The target was a DUF600 family protein from Gammaproteobacteria.

Target sequence: MDMTIDDVYAGIGQQIADAISDDWSEAWLFVEFFEDAANFKGEYNSNSERKFFKVGYKAYKSFKKLYEITTEGESNRWNRAKFTLYPTGKFNINFEWDQDLADEIAANS

Starting nanobody, numbered sequentially along the chain: QLQLVESGGGLVQAGGSMRLSCAASRNIANYLLGWHRQAPGKQRELVAKIALTFIKYADSVKGRFTISRDNTKNTVYLQMNSLKVEDTAVYYCAARGDSPSEYYWGQGTQVTVSS

No binder was made or assayed, and all structures and outcomes were computed predictions.

The first trial introduced Ile55Ala in the binder's CDR2, where the isoleucine backbone hydrogen-bonded to Gln14 on a target helix. The predicted effect on binding was strongly detrimental, and the starting design remained the current lead. The variant could not be placed reliably. Because alanine retains the backbone groups, that bond alone did not explain the loss.

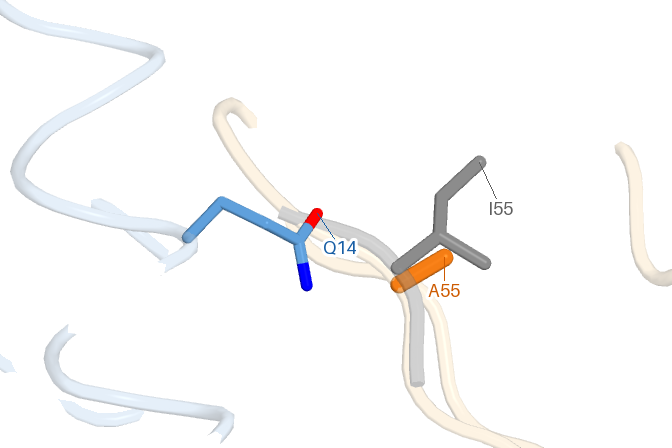
Ile55Ala beside target Gln14, with the old side chain in gray, the new one in orange and the target in blue. These views use one predicted model apiece and draw its polar contacts as dashes; only those that persist from model to model count as bonds in the text.

Phe54Arg/Lys56Arg altered the flanking positions. Phe54 had rested against target Gln14, Ala17, Trp24, Leu85, Pro87 and Gly89, while Lys56 hydrogen-bonded to the backbone of target Ala17 and Ile20. The variant was expected to bind far more weakly than the current lead. No dependable pose emerged. Placing a charge in the largely nonpolar phenylalanine site was a plausible cause, although the mutations were not separated.

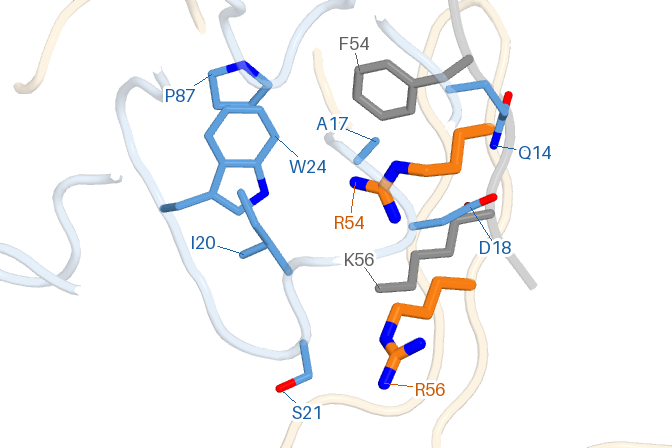
Phe54Arg/Lys56Arg with target residues including Gln14, Ala17, Ile20, Trp24 and Pro87.

Ile55Leu returned to the residue whose backbone bonded to target Gln14. Predicted binding was essentially unchanged, and the mutation was not kept. Leucine preserved the bond. Together with the alanine result, this suggested that a bulky aliphatic side chain helped maintain the local shape of CDR2.

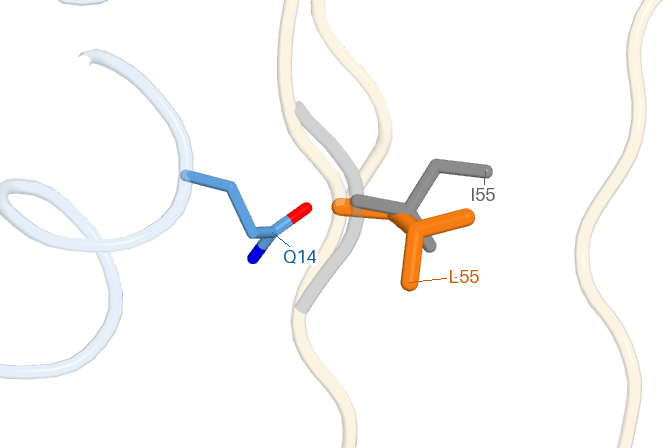
Ile55Leu beside target Gln14.

In CDR3, Arg96Trp/Pro100Leu replaced an arginine that hydrogen-bonded to the backbone of target Trp24 and touched Pro87, along with a proline lacking persistent target contacts. The variant behaved in the model as a severely compromised binder. Its placement was uncertain, and either the lost arginine contacts or altered loop geometry could have been responsible.

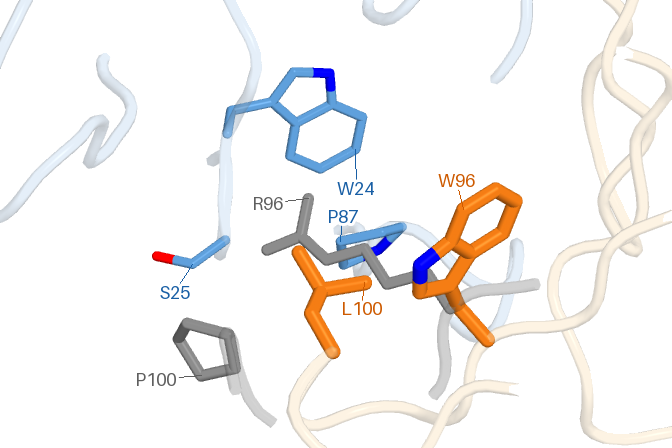
Arg96Trp/Pro100Leu with target Trp24, Ser25 and Pro87.

The fifth trial tested Leu52Phe/Thr53Asn in CDR2. Leu52 had shared a backbone hydrogen bond with target Thr88 and lain along Thr88, Gly89 and Lys90. Thr53 had bonded to the backbone of target Gly89 and contacted Phe91. The computed effect on binding was unfavorable. Without a credible pose, a poorer fit against this loop and strand could only be conjectured.

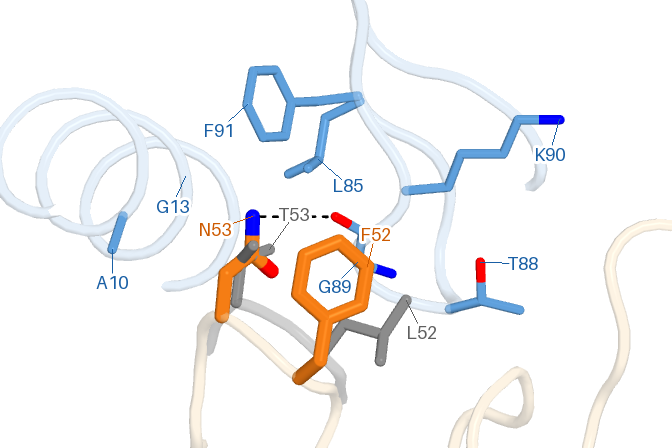
Leu52Phe/Thr53Asn with target residues including Thr88, Gly89, Lys90 and Phe91.

Asn30Gln/Ala51Lys lengthened a CDR1 residue touching target Lys90 and a CDR2 residue touching target Thr88. Much weaker binding than that of the current lead was predicted. The complex was poorly defined. Lysine may have been too large for the alanine's space, but the glutamine could also have contributed.

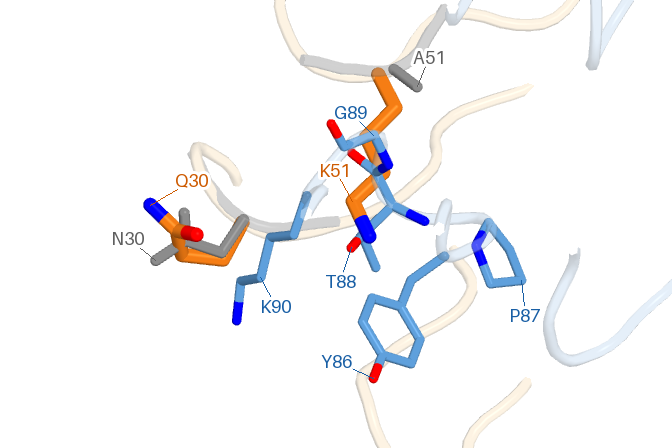
Asn30Gln/Ala51Lys superimposed on the earlier design's pose, with target Tyr86 through Lys90.

Leu32Ile/Asp98Ala changed a CDR1 leucine lying against target Pro87 and a CDR3 aspartate that formed a hydrogen bond with target Thr88 and a salt bridge with Lys90. Predicted binding was greatly weakened. No reliable arrangement was found. Alanine could make neither polar interaction, although the different branching of isoleucine may also have mattered.

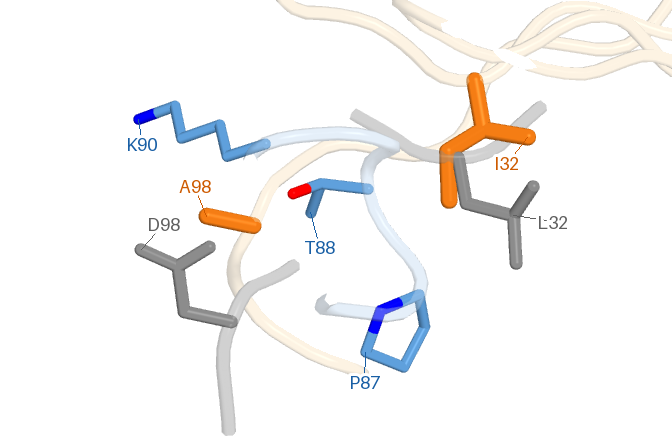
Leu32Ile/Asp98Ala with target Pro87, Thr88 and Lys90.

Leu32Gln exchanged the same leucine beside target Pro87 for a polar residue. The variant was modelled as a greatly improved binder and became the current lead. Glutamine kept the packing and added a hydrogen bond to the Pro87 backbone, probably benefiting from an amide that could satisfy a carbonyl as leucine could not. Elsewhere, binder Arg96 gained a salt bridge with target Asp23, while binder Asp98 gained a bond to the target Thr88 backbone and lost its salt bridge with Lys90.

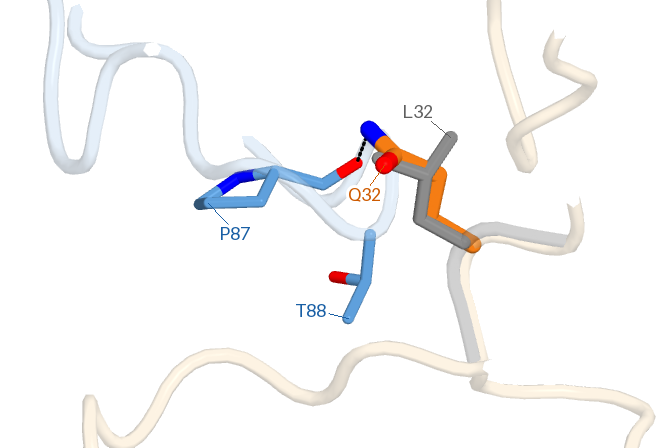
Leu32Gln with target Pro87 and Thr88.

On this background, Asn30Asp/Arg96Ser replaced the asparagine against target Lys90 and the arginine now engaging target Asp23, Trp24 and Pro87. The effect on predicted binding was highly detrimental. The variant had no well-defined pose. Serine lacked the reach and charge of arginine, a possible explanation that this trial alone could not establish.

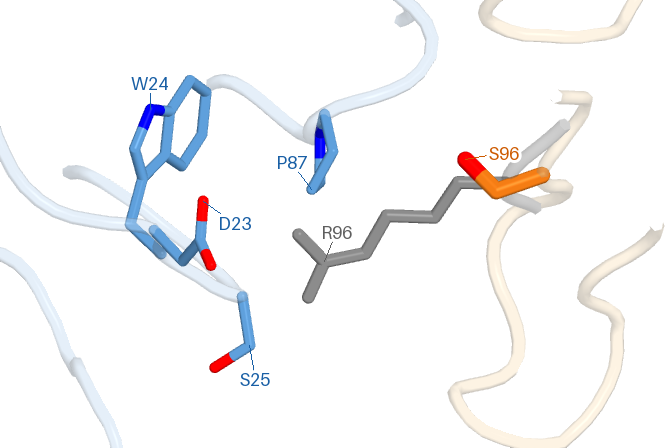
Arg96Ser with target Asp23, Trp24, Ser25 and Pro87.

Arg96Gln changed only the arginine, with its salt bridge to target Asp23, bond to the Trp24 backbone and contact with Pro87. This variant was expected to bind much less tightly than the current lead. Glutamine retained just the Pro87 contact. Binder Gln32 and Asp98 also lost their bonds to the target backbone, although Asp98 recovered its salt bridge with target Lys90. The long, cationic arginine thus appeared to support a wider polar network.

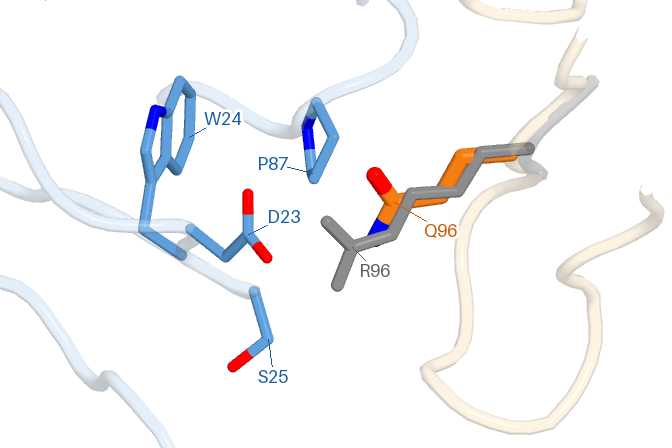
Arg96Gln with target Asp23, Trp24, Ser25 and Pro87.

Asn30Asp was then tested alone at the contact with target Lys90. Computed binding was on par with the current lead, which was retained. Aspartate touched the lysine without forming a salt bridge. This tolerance pointed to Arg96Ser as the likely cause of the loss in the ninth trial.

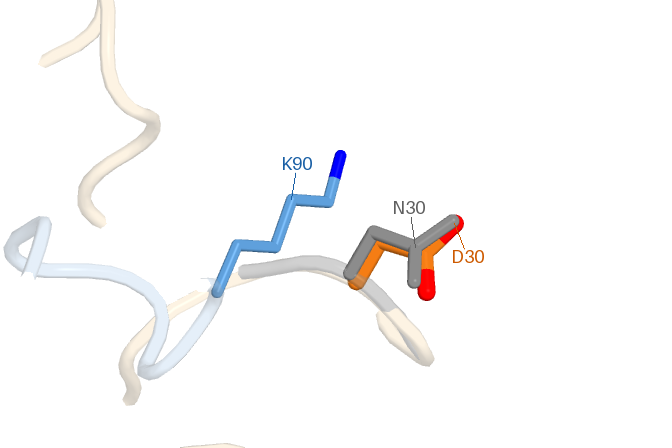
Asn30Asp beside target Lys90.

Ala51Gly removed the methyl group from the residue resting on target Thr88. The variant behaved as a poorer binder in the prediction. Glycine only grazed Thr88, and a new bond from binder Lys56 to the target Asp18 backbone apparently did not compensate. Lost packing or greater backbone flexibility may have accounted for the decline.

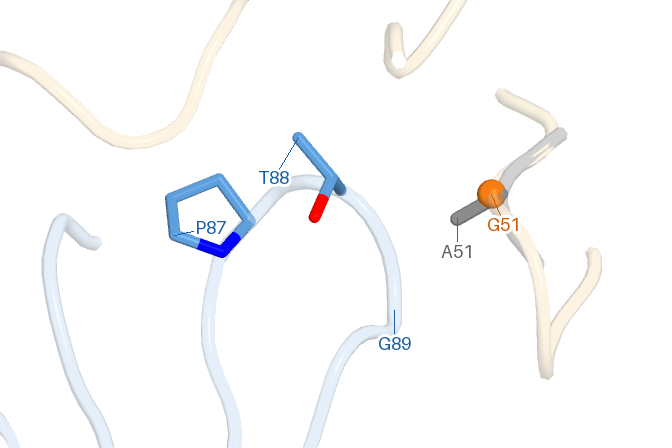
Ala51Gly with target Pro87, Thr88 and Gly89.

Asn30Asp/Thr53Ile combined the mutation beside target Lys90 with replacement of a threonine that, in the current lead, touched target Ala10, Gly89 and Phe91 and bonded to the Gly89 backbone. The predicted effect was favorable, and both mutations were carried forward. Asp30 still touched target Lys90. Ile53 gave up the hydrogen bond but kept the packing and extended it to target Leu85. Since Asn30Asp alone had been neutral, the gain probably came from matching isoleucine to this hydrophobic patch between helix and strands.

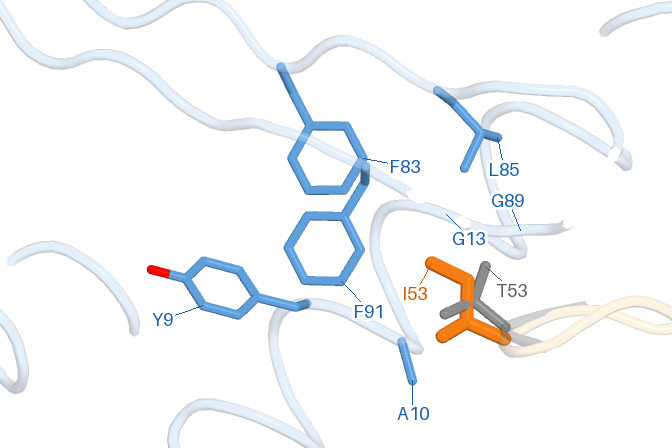
Thr53Ile with target residues including Ala10, Leu85, Gly89 and Phe91.

Lys56Phe/Arg96His substituted rings for the lysine bonded to the backbone of target Ala17 and Ile20 and the arginine engaging target Asp23, Trp24 and Pro87. Far weaker binding than that of the current lead was expected. Phe56 merely brushed target Ala17 and Asp18, and His96 kept only the contact with target Pro87. The missing polar interactions probably explained the loss, which could not be apportioned between the sites.

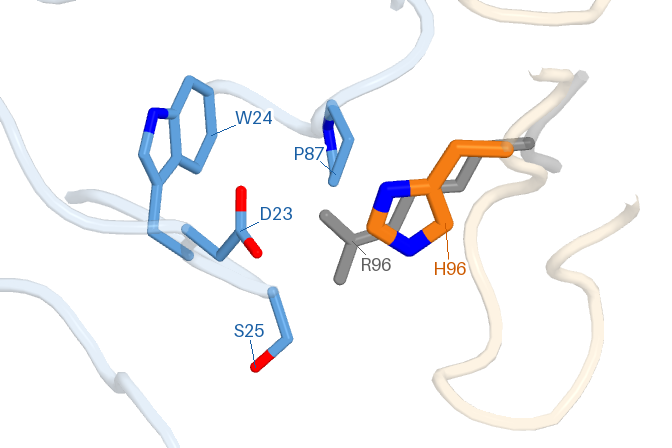
Arg96His with target Asp23, Trp24, Ser25 and Pro87.

Gly97Thr added a side chain at a CDR3 position in marginal contact with target Pro87 and Thr88. Predicted binding improved, and the variant became the current lead. The threonine's own contacts remained marginal, but binder Asp98 gained packing against target Pro87, and binder Tyr103 formed a hydrogen bond with target Asp23. The benefit may have been indirect, with the branched residue restricting the loop to a suitable conformation.

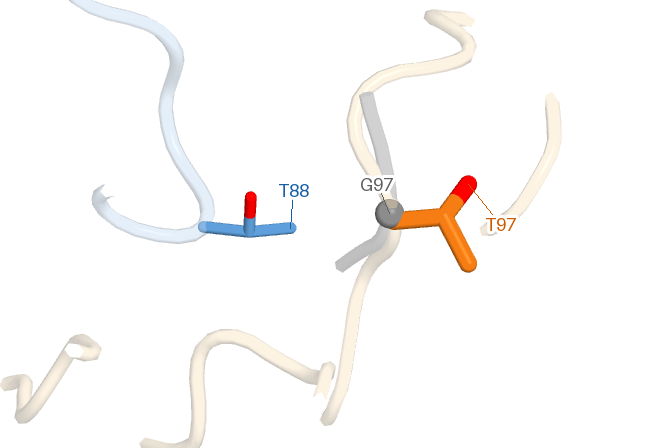
Gly97Thr beside target Thr88.

Asp98Glu extended an aspartate that contacted target Tyr86, Pro87 and Thr88 and hydrogen-bonded to both the side chain and backbone of Thr88. The variant was modelled as a compromised binder. Glutamate kept only the Tyr86 contact. With charge unchanged, the extra methylene presumably moved the carboxylate out of bonding position.

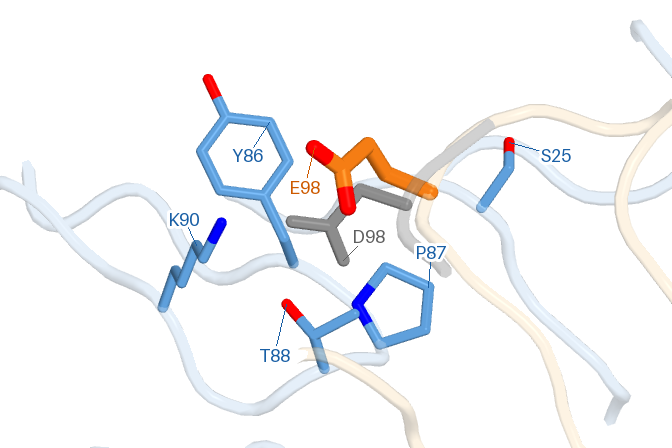
Asp98Glu with target residues including Tyr86, Pro87, Thr88 and Lys90.

Lys49Trp replaced a CDR2 lysine that lightly touched target Trp24. The computed effect on binding was strongly unfavorable. Tryptophan made no sustained target contact, while binder Phe54 gained one with target Pro87. These small changes did not explain so large a loss.

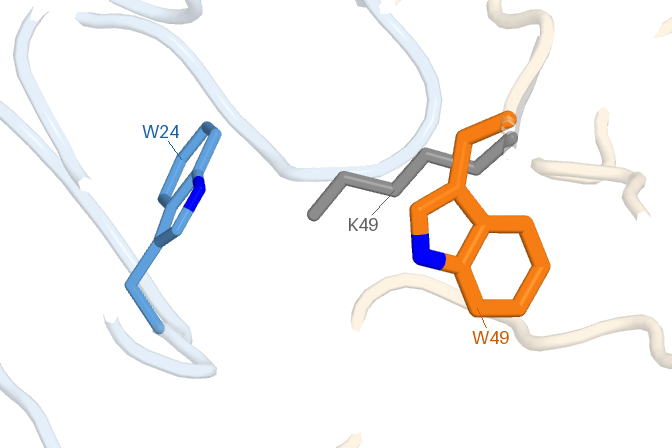
Lys49Trp beside target Trp24.

The best design overall carried Asn30Asp/Leu32Gln/Thr53Ile/Gly97Thr. Its interface was modelled with confidence, and it was predicted to bind far better than the starting nanobody.

Final sequence: QLQLVESGGGLVQAGGSMRLSCAASRNIADYQLGWHRQAPGKQRELVAKIALIFIKYADSVKGRFTISRDNTKNTVYLQMNSLKVEDTAVYYCAARTDSPSEYYWGQGTQVTVSS

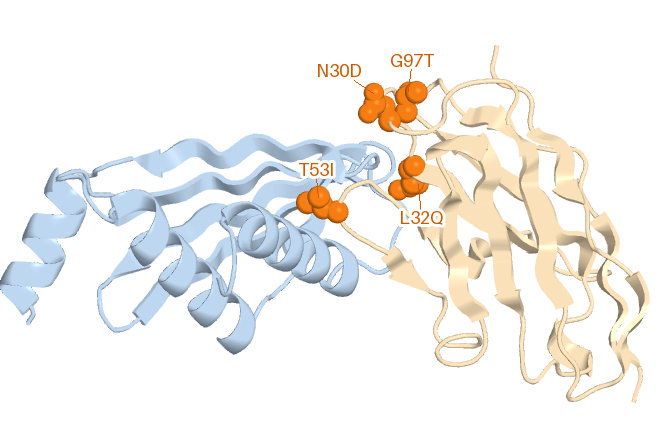
The final complex, with the target in pale blue, the binder in pale orange and side chains differing from the start as orange spheres.

Taken together, the predictions favored a binder that surrounded the target's Pro87–Thr88 loop with closely fitted groups. These were an amide at binder position 32, a small methyl side chain at 51, the backbone and side chain of Leu52, and a short carboxylate at 98. Hydrophobic Ile53 and Phe54 covered the adjoining target surface around Ala10, Ala17, Trp24, Leu85 and Phe91. A bulky aliphatic residue at binder position 55 and lysine at 56 suited the target helix and its end, while arginine at 96 paired with target Asp23. Threonine was preferred to glycine at binder position 97, and position 30 accepted asparagine or aspartate.

The predictions disfavored replacing binder Arg96, shrinking residue 51 or 55, lengthening Asp98 and placing tryptophan at 49. Positive charge at 51 or 54, phenylalanine at 52 or 56, and asparagine at 53 also appeared unpromising, although that evidence came only from paired mutations.